# Tuning a nanobody against Megamonas PreA

The starting design is a nanobody that sits against helices and loops of PreA, a subunit of NAD-dependent dihydropyrimidine dehydrogenase from Megamonas. All interfaces here are computer-generated, and the binding effects are predicted from them, not measured.

Target sequence: MKNLYNVFFSPTDSTRDVLDCLSMDLKMVAEDVDLTLYQNRELKAEFTKDDLVLIGVPSYAGRVPQTFTQRFAENISGNGALAVLVVTFGNRAYEDTLIELKDLAEKNNFKVIAAAAVVTQHSIVPEFGAGRPDMEDKKELKSFAKQIKAKITTEVYDDIAVSGNRPYKMAMASSMAPRLDKDKCISCGMCVVACPTHAIDEFSFECEATKCISCLRCIKVCPMNCRYVPIEILNKLKEHLTPLCSTRKNNEFFI

Starting nanobody: DVQLVESGGGLVQAGGSLRLSCAASGFTFSSYYMYWGRQAPGKGREWVSGIDRYGDLKYYADSVKGRFTISRDNAKNTLYLQMNNLKPEDTALYYCARPGEDRDKDPYWGQGTQVTVSS

Predicted starting complex, target first:
């Protein structure tokens, strides 16, 4: 195994942080293929059988984000490279995300040797999953990395089974764009550049709802905290999510 | 406590170069997007450049694009601004900044470092 790569979609960085933990535990320096960036929407990458590729996405309503699917399917070629899949989720569930990601990777000629579903902070309701991955999660990730290394040493790559259903859960349209507090905005443009789908107009800073994927990256990058989810929407989400997210969810590992 | 200490300013002739540094402490530096701003005498503060946690996504104001380069070293908790081909209109007090934690928190700013560009 000569090279390590991280291929990911990570608008609020949680997924990328998990991949960085794993590459550190694998004791390898990873080269990043960041499919979050609009400028990389047509970035081509071809791998070889000597490559190990960590492929990471957040779960969006129990599915792989469509933006990742489009960019990955069209531009990323595995050519027999080994893949480890990582799905992050905000202490609710990842549902069909991991099996969908496995299918996508295999269609693009990766050999999937391991997979993980890892709890991280919820992107919209930040108290859910707050502090995850914590110290116990990091111990589990380190153990998972050791198992990955052991499997590569043996070179025995039986097909792995992951949780999830086919057909996949119905894809849900998301058009909730964060609102802008114009009185606080300093017109810096960071959100325009950072938006994965370029949904934010460079002159008005208004978000085009039909292009928005509700990833909340624009909230994350704003130096003045000008972008927000309205409190009435946030409160409805909390009411819905509290019975689903109030207990600590476990990471799941497949190897 | 959050501390941001800028250095590297000075007097330089037009066309010259300076490299600013911002030493950060009191928070987990690698967890935050970081920014440079500046304030010219008698003018409001303007944003100059920003950088994501990883040093991959970088923003530049049009007035400095192509001349300034932002970077960071997370192992040293340090933010940098390389300023090339300096012009008299770049004369300002330069600040590094870290965003506030939420909508109710103002950004944290350093004390600033003076850059003066003579013609």

Numbering is sequential along each chain, not by an antibody scheme. The nanobody's CDR2 loop meets a charged patch around target D13, R16 and D17. Its Y33, Y35 and W47 cover a largely nonpolar surface including target I186, M190 and P223, while CDR3 reaches target D181 and N225. Each round makes one change to the baseline, the best design so far.

## Round 1: R103K

In CDR3, R103 forms a salt bridge with target D181, rests against N225 and Y228, and hydrogen-bonds through its backbone to K184. Is predicted binding gained or reduced with R103K?

Result: Reduced. Lysine keeps only the backbone bond. Positive charge alone seems insufficient without arginine's reach and flat guanidinium group.

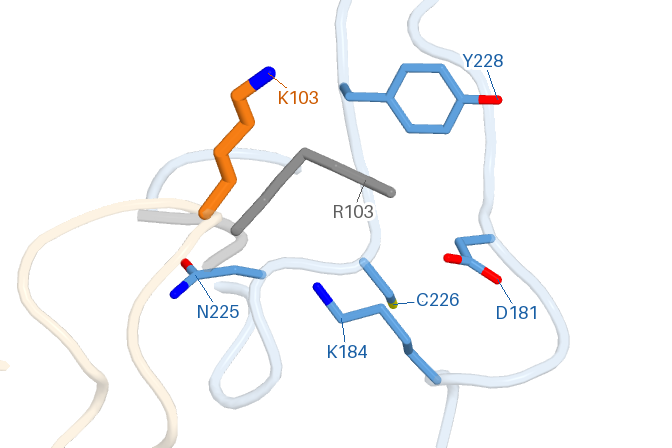
R103K near target D181, N225 and Y228, with the old side chain gray, the new one orange and target residues blue. The close-ups each come from a single predicted structure, whose polar contacts are dashed; the text counts only contacts that most of the models share.

## Round 2: Y54A

In CDR2, Y54 lies against target D13 and R16 and hydrogen-bonds to D17. Does modelled binding get worse or better with Y54A?

Result: Far worse, most likely. Alanine only grazes R16, and nanobody Y33 and G100 lose hydrogen bonds to the target. Removing the ring may unsettle the wider interface.

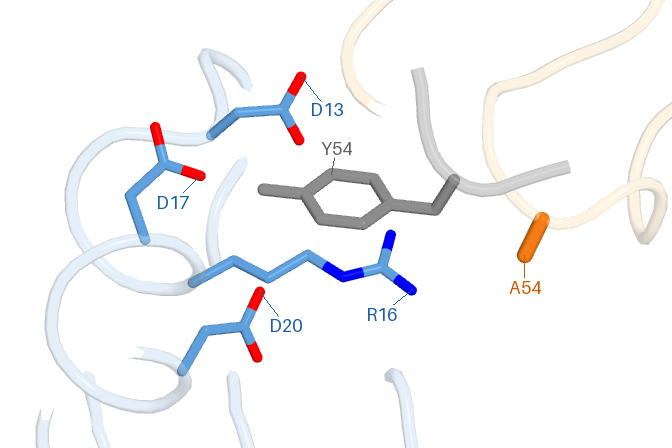
Y54A beside target D13, R16 and D17.

## Round 3: Y54V

Valine offers a branched, nonpolar replacement for the same tyrosine beside target D13, R16 and D17. Is Y54V predicted to strengthen or weaken the complex?

Result: It weakens it. Valine contacts R16 but cannot hydrogen-bond to D17, and new contacts elsewhere apparently fail to compensate. Its extra bulk may explain why it costs less than alanine.

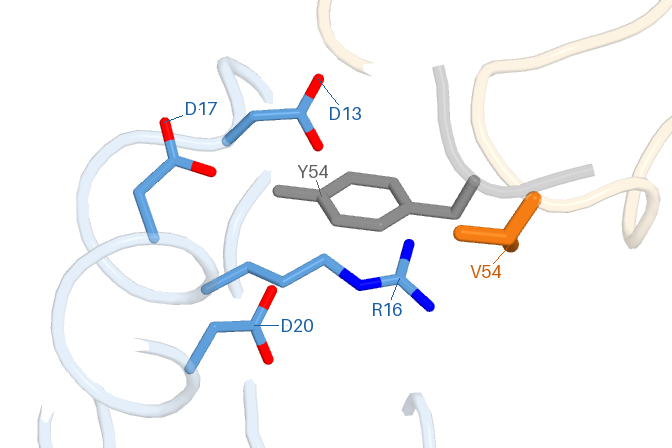
Y54V beside target D13, R16 and D17.

## Round 4: R103F

Phenylalanine puts an uncharged ring where nanobody R103 meets target D181, N225 and Y228. Is computed binding gained or reduced with R103F?

Result: Greatly reduced. The variant cannot be placed reliably, so its contacts offer no explanation, though phenylalanine could not keep the salt bridge.

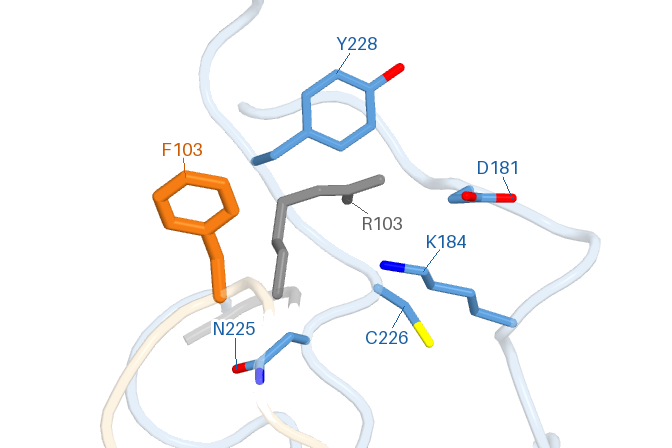
R103F near target D181, N225 and Y228.

## Round 5: R53D

In CDR2, R53 forms salt bridges with target D13 and D17, although it also lies near the positive K220. Should we expect worse or better binding with R53D?

Result: Far worse, most likely. No dependable arrangement emerges, but an aspartate facing two target acids would plausibly turn attraction into repulsion.

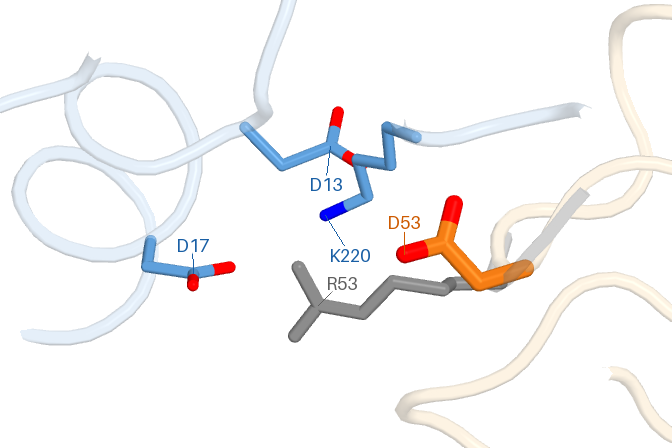
R53D with target D13, D17 and K220.

## Round 6: G100R

The backbone of G100, in CDR3, hydrogen-bonds to target N225. Does G100R strengthen or weaken the modelled complex?

Result: It weakens it. The backbone bond disappears, and arginine finds no lasting partner. The loop may need glycine's small size or flexibility to approach N225.

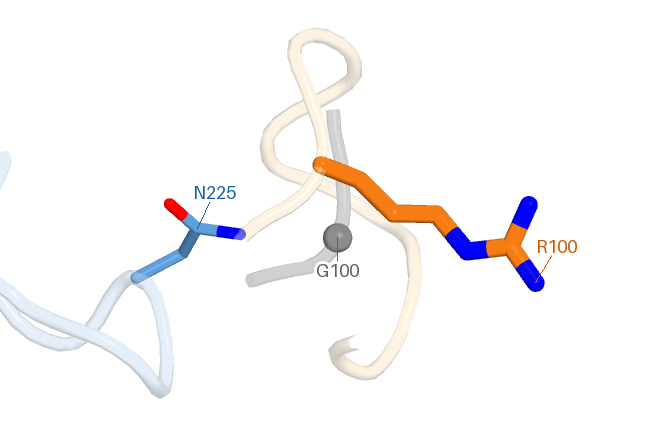
G100R beside target N225.

## Round 7: D56S

In CDR2, D56 forms a salt bridge with target R16 while lying near target D32 and D34. Is predicted binding gained or reduced with D56S?

Result: Gained, and D56S joins the baseline. Serine hydrogen-bonds to R16, and nanobody Y59 picks up target M190. A neutral hydroxyl probably helps by engaging the arginine without repelling the neighboring acids.

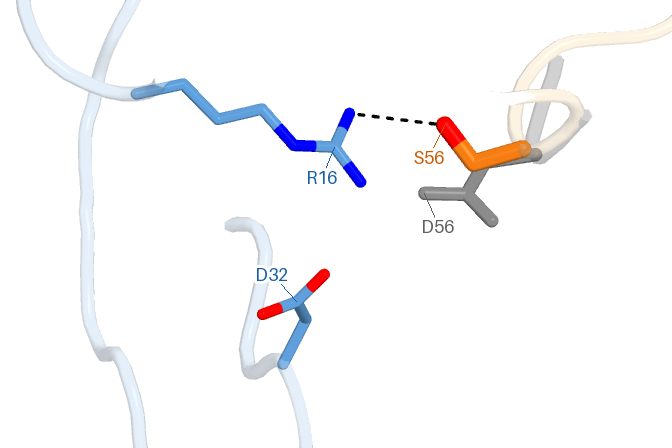
D56S with target R16 and D32.

## Round 8: S56E

The nanobody's new S56 holds target R16 through a hydrogen bond. Does computed binding get worse or better with S56E?

Result: Far worse, most likely, so serine stays. Glutamate restores the salt bridge but returns negative charge to the vicinity of target D32 and D34, and nanobody Y33 loses target M190. Both acids trail serine here, suggesting that repulsion outweighs the bridge.

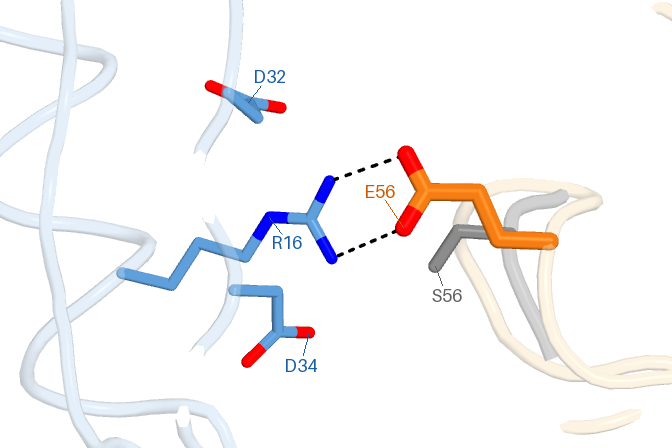
S56E with target R16, D32 and D34.

## Round 9: P99E

In CDR3, P99 rests against target P223. Is P99E expected to strengthen or weaken the complex?

Result: It weakens it greatly. The structure is too uncertain to reveal why. Proline restricts the backbone, so a flexible, charged replacement might disturb the loop's shape.

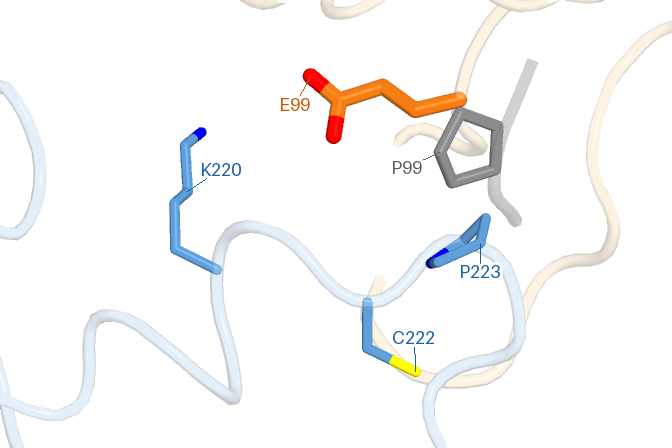
P99E near target K220, C222 and P223.

## Round 10: R103D

Nanobody R103 still pairs with target D181 and touches Y228, with the target's positive K184 close by. Is modelled binding gained or reduced with R103D?

Result: Reduced. Aspartate makes no persistent contact, and nanobody P99 loses target P223. The short acid finds no pairing with K184 and may be repelled by D181.

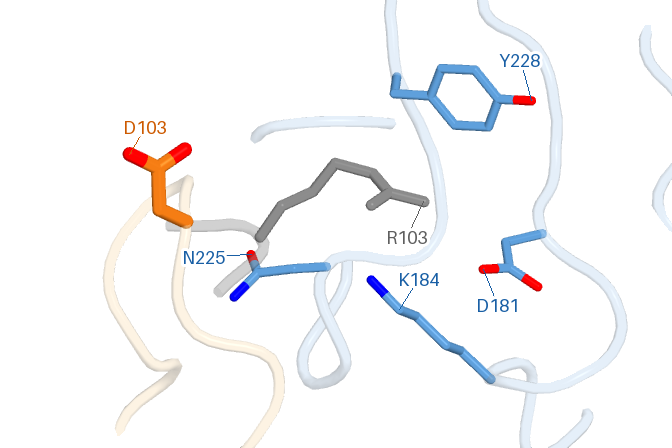
R103D near target D181, K184 and Y228.

## Round 11: Y54K

In the baseline, Y54 leans on target R16 and hydrogen-bonds to D17. Does predicted binding get worse or better with Y54K?

Result: Worse, most likely. Lysine gains a salt bridge to target D20 and still touches R16, but loses the D17 bond and brings like charges together. Tyrosine's neutral ring and hydroxyl appear to suit this mixed patch better.

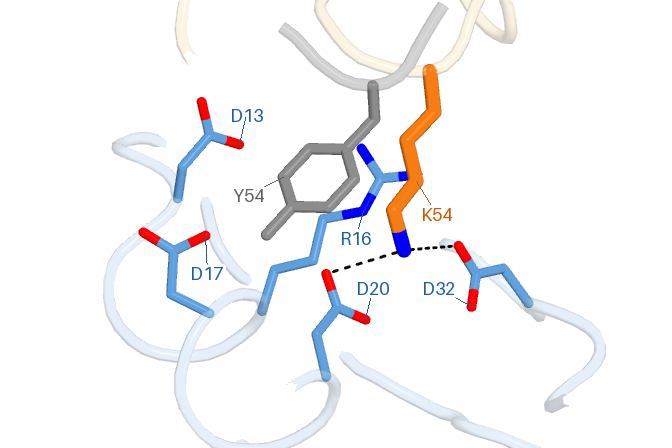
Y54K among target R16, D17 and D20.

## Round 12: R103T

Threonine places a small polar group where nanobody R103 engages target D181, K184 and Y228. Does R103T strengthen or weaken the computed complex?

Result: It weakens it. Threonine touches only target N225. No replacement tried here shows the D181 salt bridge, which points to that pairing as part of arginine's value.

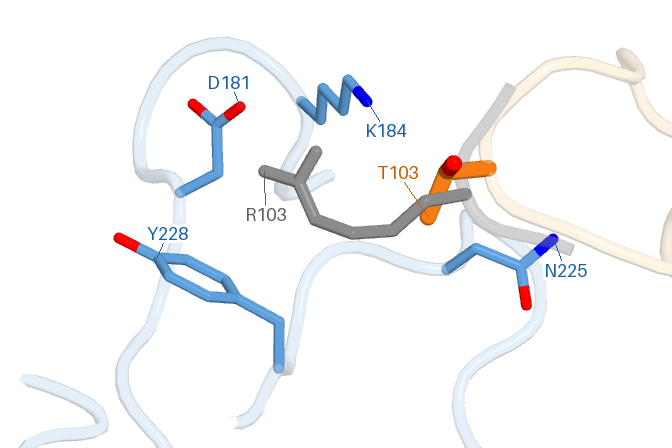
R103T near target D181, N225 and Y228.

## Round 13: L57Y

In CDR2, L57 makes nonpolar contact with target M190 and A194. Is predicted binding gained or reduced with L57Y?

Result: Gained, and L57Y is carried forward. Tyrosine instead lies against target D34 and L37, hydrogen-bonding to D34. Nanobody Y35 and W47 take up contact with M190, and nanobody D52 pairs with target R16, while some other packing is lost. The benefit may come from the new patch, these surrounding shifts, or both.

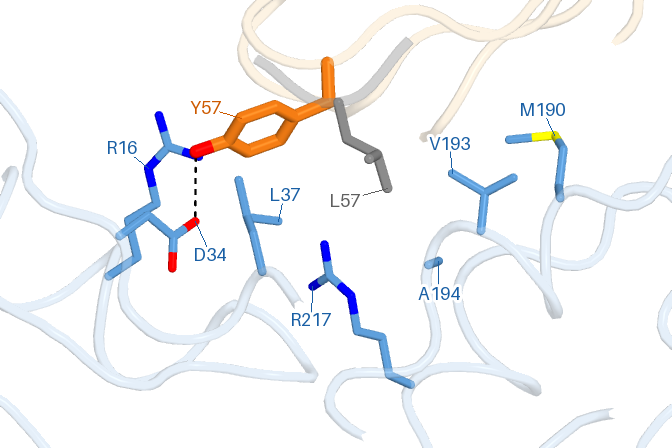
L57Y among target D34, L37, M190 and A194.

## Round 14: Y57M

Nanobody Y57 now touches target L37 and hydrogen-bonds to D34. Should we expect worse or better binding with Y57M?

Result: Better, most likely, so M57 enters the baseline. Methionine keeps only the L37 contact, and nanobody D52 loses its salt bridge. The contacts do not explain the improvement, though a flexible nonpolar chain may fit L37 more comfortably.

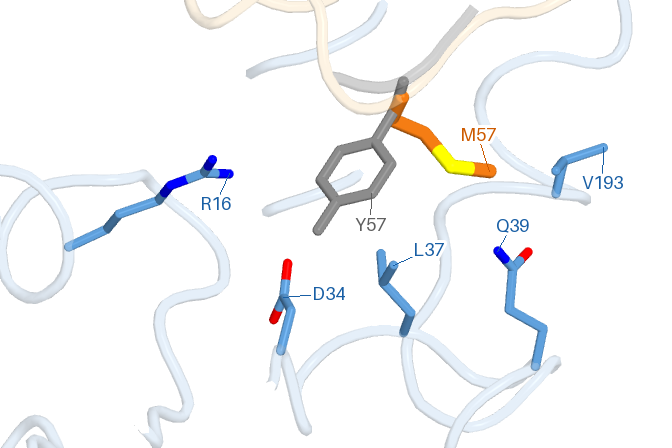
Y57M near target R16, D34 and L37.

## Round 15: P99T

In this baseline, P99 only brushes target C222 and P223. Is P99T predicted to strengthen or weaken the complex?

Result: It weakens it greatly, and proline stays. Threonine holds no consistent contact, and nanobody G100 and D102 lose their backbone bonds to target N225, although nanobody K105 gains one. As with P99E, the likely lesson is that proline shapes CDR3.

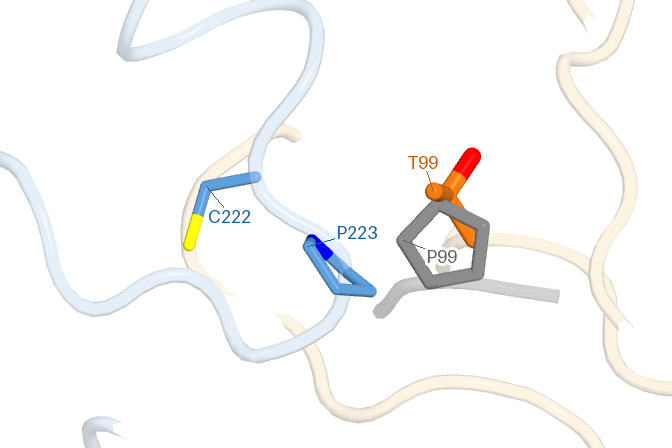
P99T beside target C222 and P223.

## The resulting design

The best design carries D56S and L57M, the latter reached by way of tyrosine. It is predicted to bind far better than the start, with a confidently modelled interface.

Final nanobody: DVQLVESGGGLVQAGGSLRLSCAASGFTFSSYYMYWGRQAPGKGREWVSGIDRYGSMKYYADSVKGRFTISRDNAKNTLYLQMNNLKPEDTALYYCARPGEDRDKDPYWGQGTQVTVSS

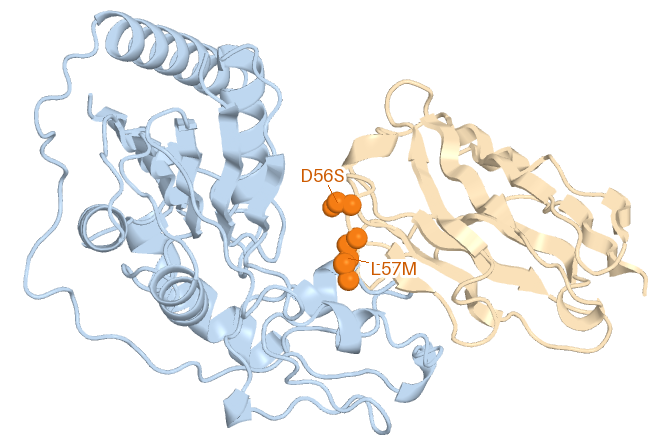
The final complex, with the target pale blue, the nanobody pale orange and the changed side chains, S56 and M57, as orange spheres.

## What PreA wants from a binder

In CDR2, the predictions favor arginine at 53 to pair with target D13 and D17, and tyrosine at 54 to cover R16 while bonding to D17. Position 56 does best with small, neutral serine, and 57 with flexible, nonpolar methionine against target L37.

In CDR3, they favor P99 and G100, probably to present the backbone to target N225, and arginine at 103 to reach target D181 and Y228. Nanobody Y33, Y35, W47 and Y59 supply aromatic packing around target M190 and V221, though no round tests them.

The predictions argue against acids at nanobody positions 53 and 56, small or positive side chains at 54, and replacing P99, G100 or R103. They also favor weighing each salt bridge against the like charges around it.